# Fitting a nanobody to a mixed polar and aromatic surface

The site on the dUTPase-like domain-containing protein of Tetranychus urticae posed a problem of mixed chemistry. Tyrosines and isoleucines offered surface to bury, but they lay beside acidic side chains, which are costly to shield from water unless given polar partners. All structures and binding effects described here came from computation, and none was measured in a laboratory.

Target sequence, possibly a single domain of the protein: MSFIYCKCSSTPSIIAQAKDKLGYIIYSTADVKLSPNQSAIIKTGIRLKPPQSTFVQCSASPNLLNRSVFVIAPVIKNTFDDEFIIILHNFNNSVVAINAYDELALITLCRAEVSTWTHLPILENFAD

Starting nanobody: QVQLQESGGGLVQPGGSLRLSCAASGFTFSDYYMRWYRQAPGEEREFVAFIFEDPRTTNYADSVKGRFTISRDNGKNTLYLQMNSLKPEDTAVYFCVAKETFGSPSWGQGTQVTVSS

Co-folded model of the target and the binder:
Amino acid sequence: MSFIYCKCSSTPSIIAQAKDKLGYIIYSTADVKLSPNQSAIIKTGIRLKPPQSTFVQCSASPNLLNRSVFVIAPVIKNTFDDEFIIILHNFNNSVVAINAYDELALITLCRAEVSTWTHLPILENFAD
Amino acid sequence: QVQLQESGGGLVQPGGSLRLSCAASGFTFSDYYMRWYRQAPGEEREFVAFIFEDPRTTNYADSVKGRFTISRDNGKNTLYLQMNSLKPEDTAVYFCVAKETFGSPSWGQGTQVTVSS
């Protein structure tokens, strides 16, 4: 199972498979400074196309979490056709500096169950 | 313990060339990705060039792209920066930086490059 990516900027992020082969690492393309409580949008310069019935999940690198920097990214589905972005937020009360080509995130290809929801009427015996 | 020693800095005229070296020891060099940073007087350190464990994967700051070439020799545990068409704006202390995935970066002592007529 694999996904396709393409570059959409002249300086795209590097994607490299983790050594345990359980996901791919996204690296910063630039030096970034985050003041306390500052958010920054990181444009990765790449687009991702996971297979049908899958999605890409993005998780923060351990290095950022250990410094109280949270990483938020959208879920990337097969129908997503925009640049992959990562949002950073500094929950630390001091400036956090991220150097170019530090690890930002791990992306993982996940299966999504295709499902149909069956509506059951609210049953008289649902006890809360 | 990671040890990094830069060399090859010096005084050069505009348009000249220099080759920086960074001798590495105390770690498995081929498992580390390497960077060059520089710092001009009164400025913050800025990214110059990057090379992955695979030497074919490289990238550069826009200000040096086309003039500088990063390379590594994993057999000699040495990182290189070939600097061509040097400009006064390239005057800085140049630092070798080593990092493995999810590790902390290790910085060398730096080597001075001065470009002046």

Residues were numbered sequentially along each chain, without an antibody numbering scheme. Each variant was made from the baseline, meaning the best design up to that point.

## 1. Phe102Glu

In the binder's CDR3, Phe102 lay against target Ile25, Ser61, Pro62 and Glu103, while its backbone hydrogen-bonded to Asn63 and Glu103. The glutamate variant came out far behind in the prediction and could not be placed reliably. It probably gave up nonpolar packing while bringing like charges together.

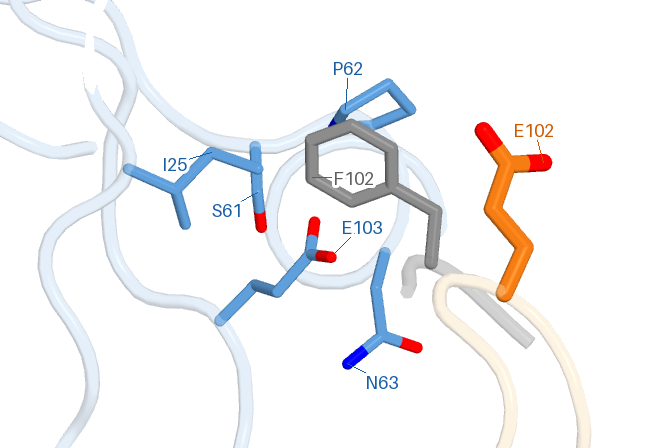
Phe102Glu near target Ile25, Pro62 and Glu103, with the old side chain gray, the new one orange and target residues blue. Dashes in these pictures mark polar contacts in a single prediction; the text goes by what most predictions agree on, which may be fewer bonds.

## 2. Lys99Thr

Lys99 in CDR3 formed a salt bridge with target Glu103. Replacing it with threonine was expected to hurt. No dependable binding geometry emerged, plausibly because a short, neutral side chain could not pair with the carboxylate as lysine had.

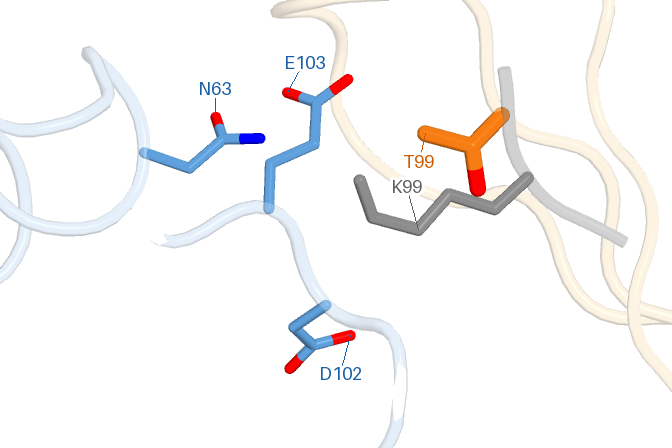
Lys99Thr with target Asn63, Asp102 and Glu103.

## 3. Phe52Met

The CDR2 residue Phe52 rested on target Ala16 and Tyr27. Methionine came out about level in the prediction and was not retained. It touched the same residues, suggesting that a flexible nonpolar chain could stand in for the ring.

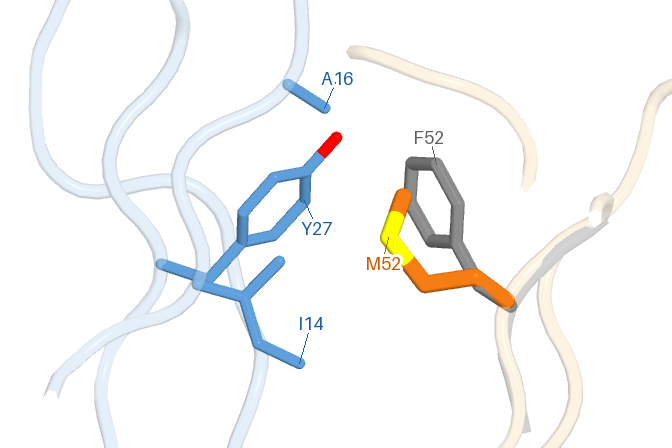
Phe52Met beside target Ile14, Ala16 and Tyr27.

## 4. Tyr33Phe, Asn59Tyr and Gly103Ser

Binder Tyr33 in CDR1 contacted target Tyr27 and hydrogen-bonded to Glu103. Asn59 in CDR2 touched and hydrogen-bonded to target Tyr101, and the backbone of Gly103 in CDR3 bonded to target Asn63. Together the replacements were expected to hurt badly, and the binder's position became uncertain. Loss of the tyrosine hydroxyl was one possible cause, but the three effects could not be separated.

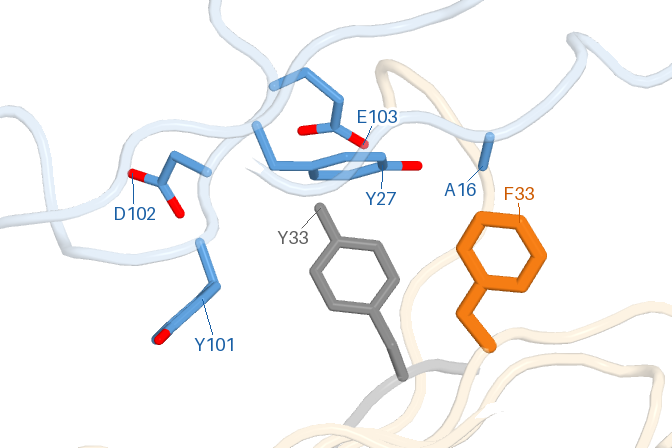
Tyr33Phe among target Tyr27, Tyr101 and Glu103.

## 5. Phe50Gly

Phe50 in CDR2 covered target Ile14 and Tyr101. With glycine there, the design fell far behind in the prediction and lacked a convincing pose. Removing the side chain probably left a gap and may also have loosened the binder's backbone.

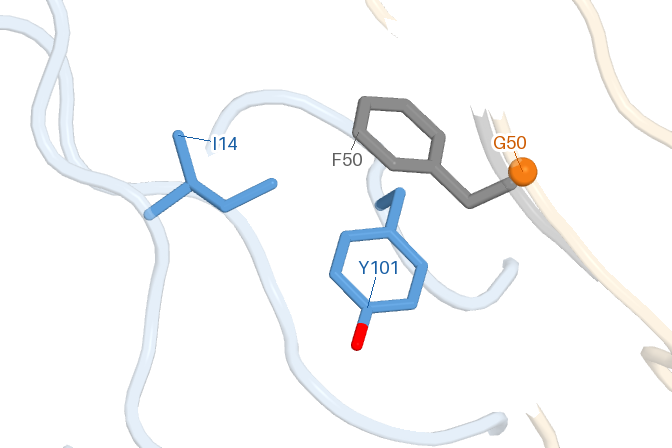
Phe50Gly, laid onto the earlier design's pose, beside target Ile14 and Tyr101.

## 6. Tyr33Arg

Arginine replaced binder Tyr33, the partner of target Tyr27 and Glu103. The prediction put this variant far behind, with no trustworthy placement. Although a cation might have suited the nearby acids, arginine apparently could not reproduce the fit of a rigid ring tipped with a hydroxyl.

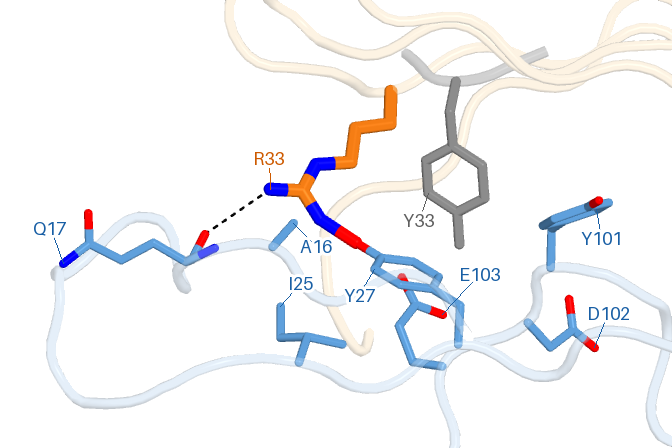
Tyr33Arg with target Tyr27, Asp102 and Glu103.

## 7. Phe50Thr

Threonine took the place of the binder's Phe50 ring against target Ile14 and Tyr101. This was expected to hurt severely, and the complex was poorly defined. Threonine may have offered too little nonpolar surface or buried a hydroxyl without a partner.

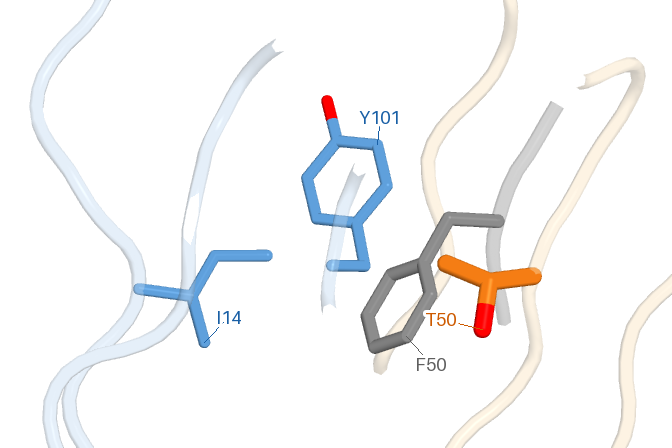
Phe50Thr next to target Ile14 and Tyr101.

## 8. Thr101Trp

Thr101 in CDR3 leaned on target Ile25. Tryptophan came out far behind in the prediction. The model found no reliable arrangement, perhaps because the indole was too bulky for this part of the loop.

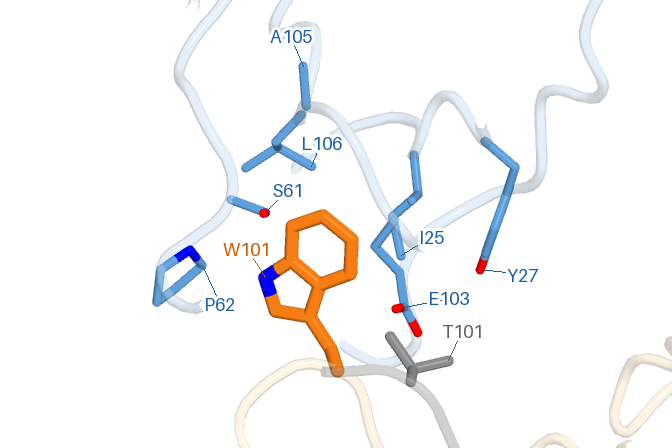
Thr101Trp amid target Ile25, Tyr27, Pro62 and Glu103.

## 9. Phe50Val

Binder Phe50, still in contact with target Ile14 and Tyr101, was changed to valine. The variant came out ahead in the prediction and became the baseline.

Val50 kept only the contact with target Tyr101, but its neighbors adjusted. Binder Tyr33 gained a hydrogen bond to that residue's backbone, and binder Arg35 now packed against the same tyrosine. Binder Phe52 exchanged target Ala16 for Ile14. A smaller hydrophobic group probably let the surrounding residues settle closer. Size alone was an insufficient explanation, given the results with glycine and with threonine, which has nearly valine's shape but is polar.

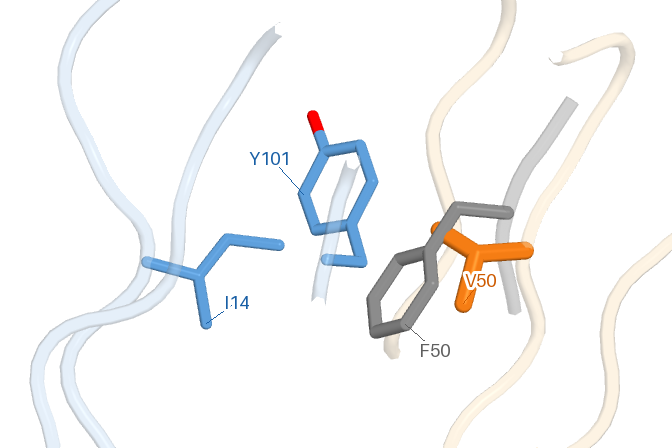
Phe50Val with target Ile14 and Tyr101.

## 10. Phe52Met, Asn59Val and Pro105Lys

In the new baseline, binder Phe52 touched target Ile14, Tyr27 and Tyr101, and binder Asn59 contacted and hydrogen-bonded to that last tyrosine. Pro105 in CDR3 had no lasting contact. The combination was expected to help, and all three replacements were carried forward.

Met52 lay against target Ile14 and Tyr27, and Val59 against target Ile14 and Tyr101. Lys105 hydrogen-bonded to target Asn99 and formed a salt bridge with Asp102. In the binder framework, Asp62 gained a hydrogen bond to target Ser10, and Lys65 to its backbone. Methionine alone had been neutral earlier, so the added packing and charge pairing were plausible sources of the gain, though neither was isolated.

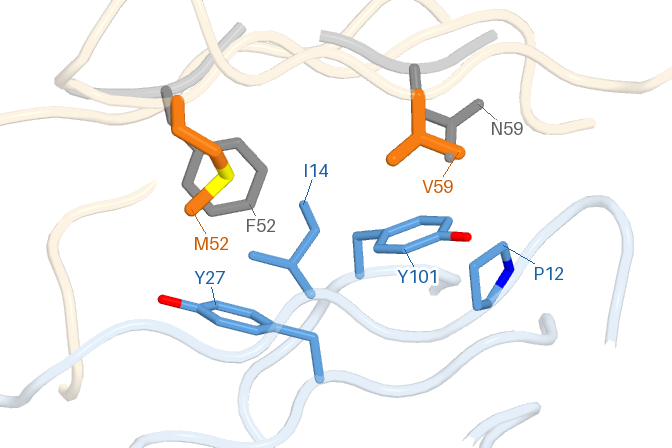
Asn59Val and Phe52Met near target Pro12, Ile14, Tyr27 and Tyr101.

## 11. Phe102Tyr

Binder Phe102 sat against target Ile25, Ser61, Pro62 and Glu103, with a backbone hydrogen bond to the glutamate. Tyrosine was expected to make little difference, and the baseline stood. The same contacts persisted, suggesting that the ring mattered and the hydroxyl was merely tolerated.

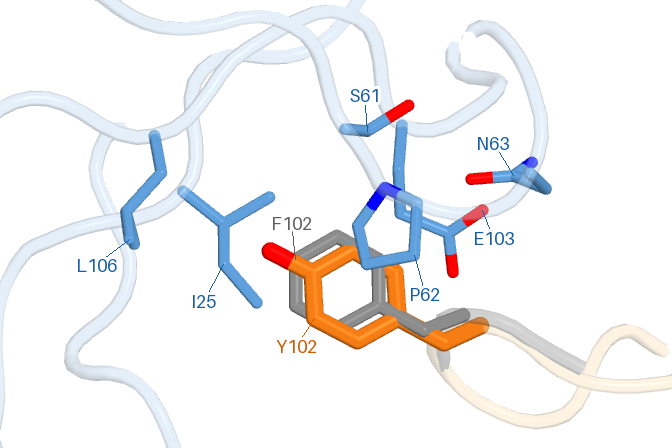
Phe102Tyr beside target Ile25, Ser61, Pro62 and Glu103.

## 12. Thr101Leu

Binder Thr101 now only grazed target Ile25 and Glu103. Leucine left the design far behind in the prediction, without a credible pose. Such light contacts did not explain the loss, but the similar result with tryptophan suggested limited room or a role for threonine in shaping the loop.

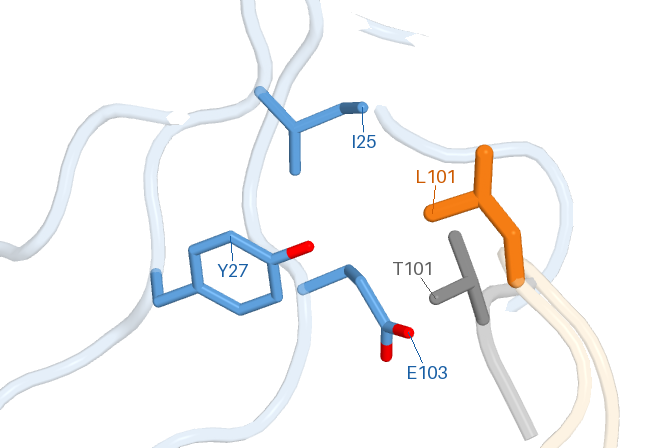
Thr101Leu with target Ile25, Tyr27 and Glu103.

## 13. Tyr33Arg

In this baseline, binder Tyr33 packed against target Tyr27 and Glu103 and hydrogen-bonded to Glu103 and the backbone of Tyr101. Arginine was again expected to hurt greatly, and the docking was uncertain. The same result on two backgrounds pointed to a need for tyrosine's particular geometry.

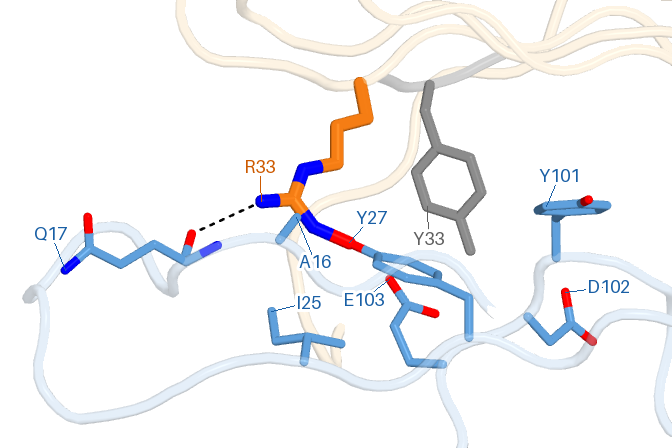
Tyr33Arg among target Tyr27, Tyr101, Asp102 and Glu103.

## 14. Val50Phe, Val59Asn and Lys99Gln

Binder Val50 touched target Tyr101, binder Val59 touched target Ile14 and Tyr101, and binder Lys99 paired with target Glu103. Returning both valines to their starting residues while neutralizing the lysine came out far behind in the prediction. No pose could be trusted. Altered packing and the missing charge could both have contributed.

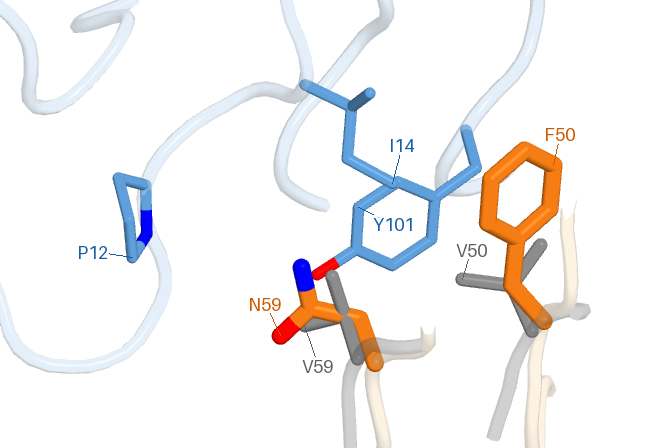
Val59Asn and Val50Phe beside target Pro12, Ile14 and Tyr101.

## 15. Val50Phe, Val59Asn and Glu100Ala

The same two valines on target Tyr101 were reverted, this time with alanine replacing Glu100, a CDR3 residue that only brushed target Glu103. The set was expected to hurt substantially.

Here a pose remained. Phe50 and Asn59 resumed their original contacts, Ala100 stayed marginal, and the backbone of binder Phe102 regained its bond to target Asn63. However, binder Tyr33 and Arg35 lost their hydrogen bonds to the target Tyr101 backbone, and binder Met52 left target Ile14. This fitted the idea that the valines allowed closer seating, although an effect of alanine could not be excluded.

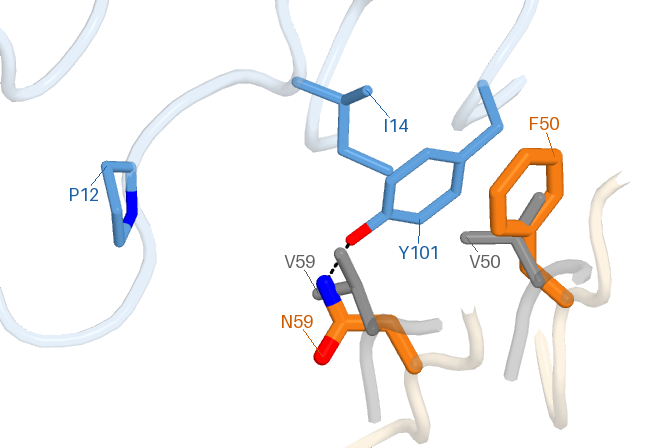
Val59Asn and Val50Phe with target Pro12, Ile14 and Tyr101.

## 16. Lys105Arg

Binder Lys105 hydrogen-bonded to target Asn99 and paired with Asp102. Arginine came out behind in the prediction, so lysine stayed. Both interactions survived, leaving the difference unexplained by the contacts.

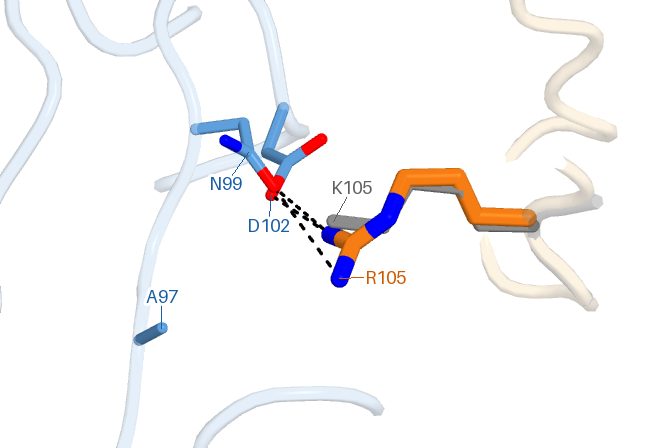
Lys105Arg near target Ala97, Asn99 and Asp102.

## The resulting design and the target's preferences

The best design was variant 10, carrying Phe50Val, Phe52Met, Asn59Val and Pro105Lys. It came out far ahead of the start in the prediction, and its interface was modelled with moderate confidence.

Final nanobody: QVQLQESGGGLVQPGGSLRLSCAASGFTFSDYYMRWYRQAPGEEREFVAVIMEDPRTTVYADSVKGRFTISRDNGKNTLYLQMNSLKPEDTAVYFCVAKETFGSKSWGQGTQVTVSS

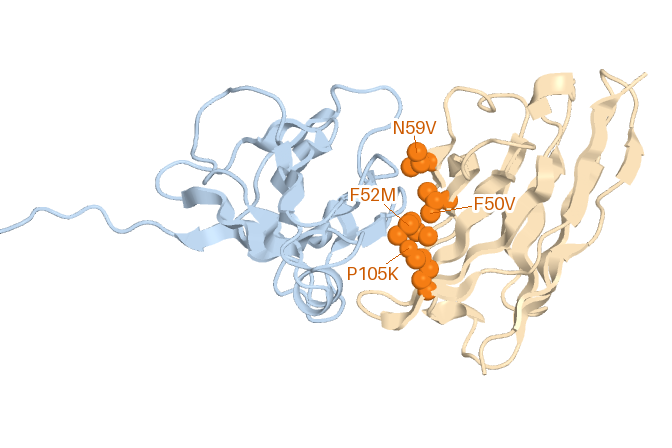
The whole final complex, with the target pale blue, the binder pale orange and side chains that differ from the start as orange spheres.

The predictions favored cations facing the target's acids: binder Lys99 at Glu103, and binder Arg35 and Lys105 at Asp102. They favored tyrosine at binder position 33, for packing and hydrogen bonding together, and phenylalanine or tyrosine at 102, over target Ile25 and Pro62. Around target Ile14 and Tyr101, the preferred combination had compact, nonpolar valines at binder positions 50 and 59, while 52 accepted methionine or phenylalanine. Framework residues Tyr37, Glu44 and Phe47 also made contacts but were never varied.

Within the binder, the predictions argued against glycine or threonine at 50, large hydrophobic residues at 101, glutamate at 102 and loss of the charge at 99. Positive charge was favored only in the right place and form, since arginine was expected to hurt at both 33 and 105.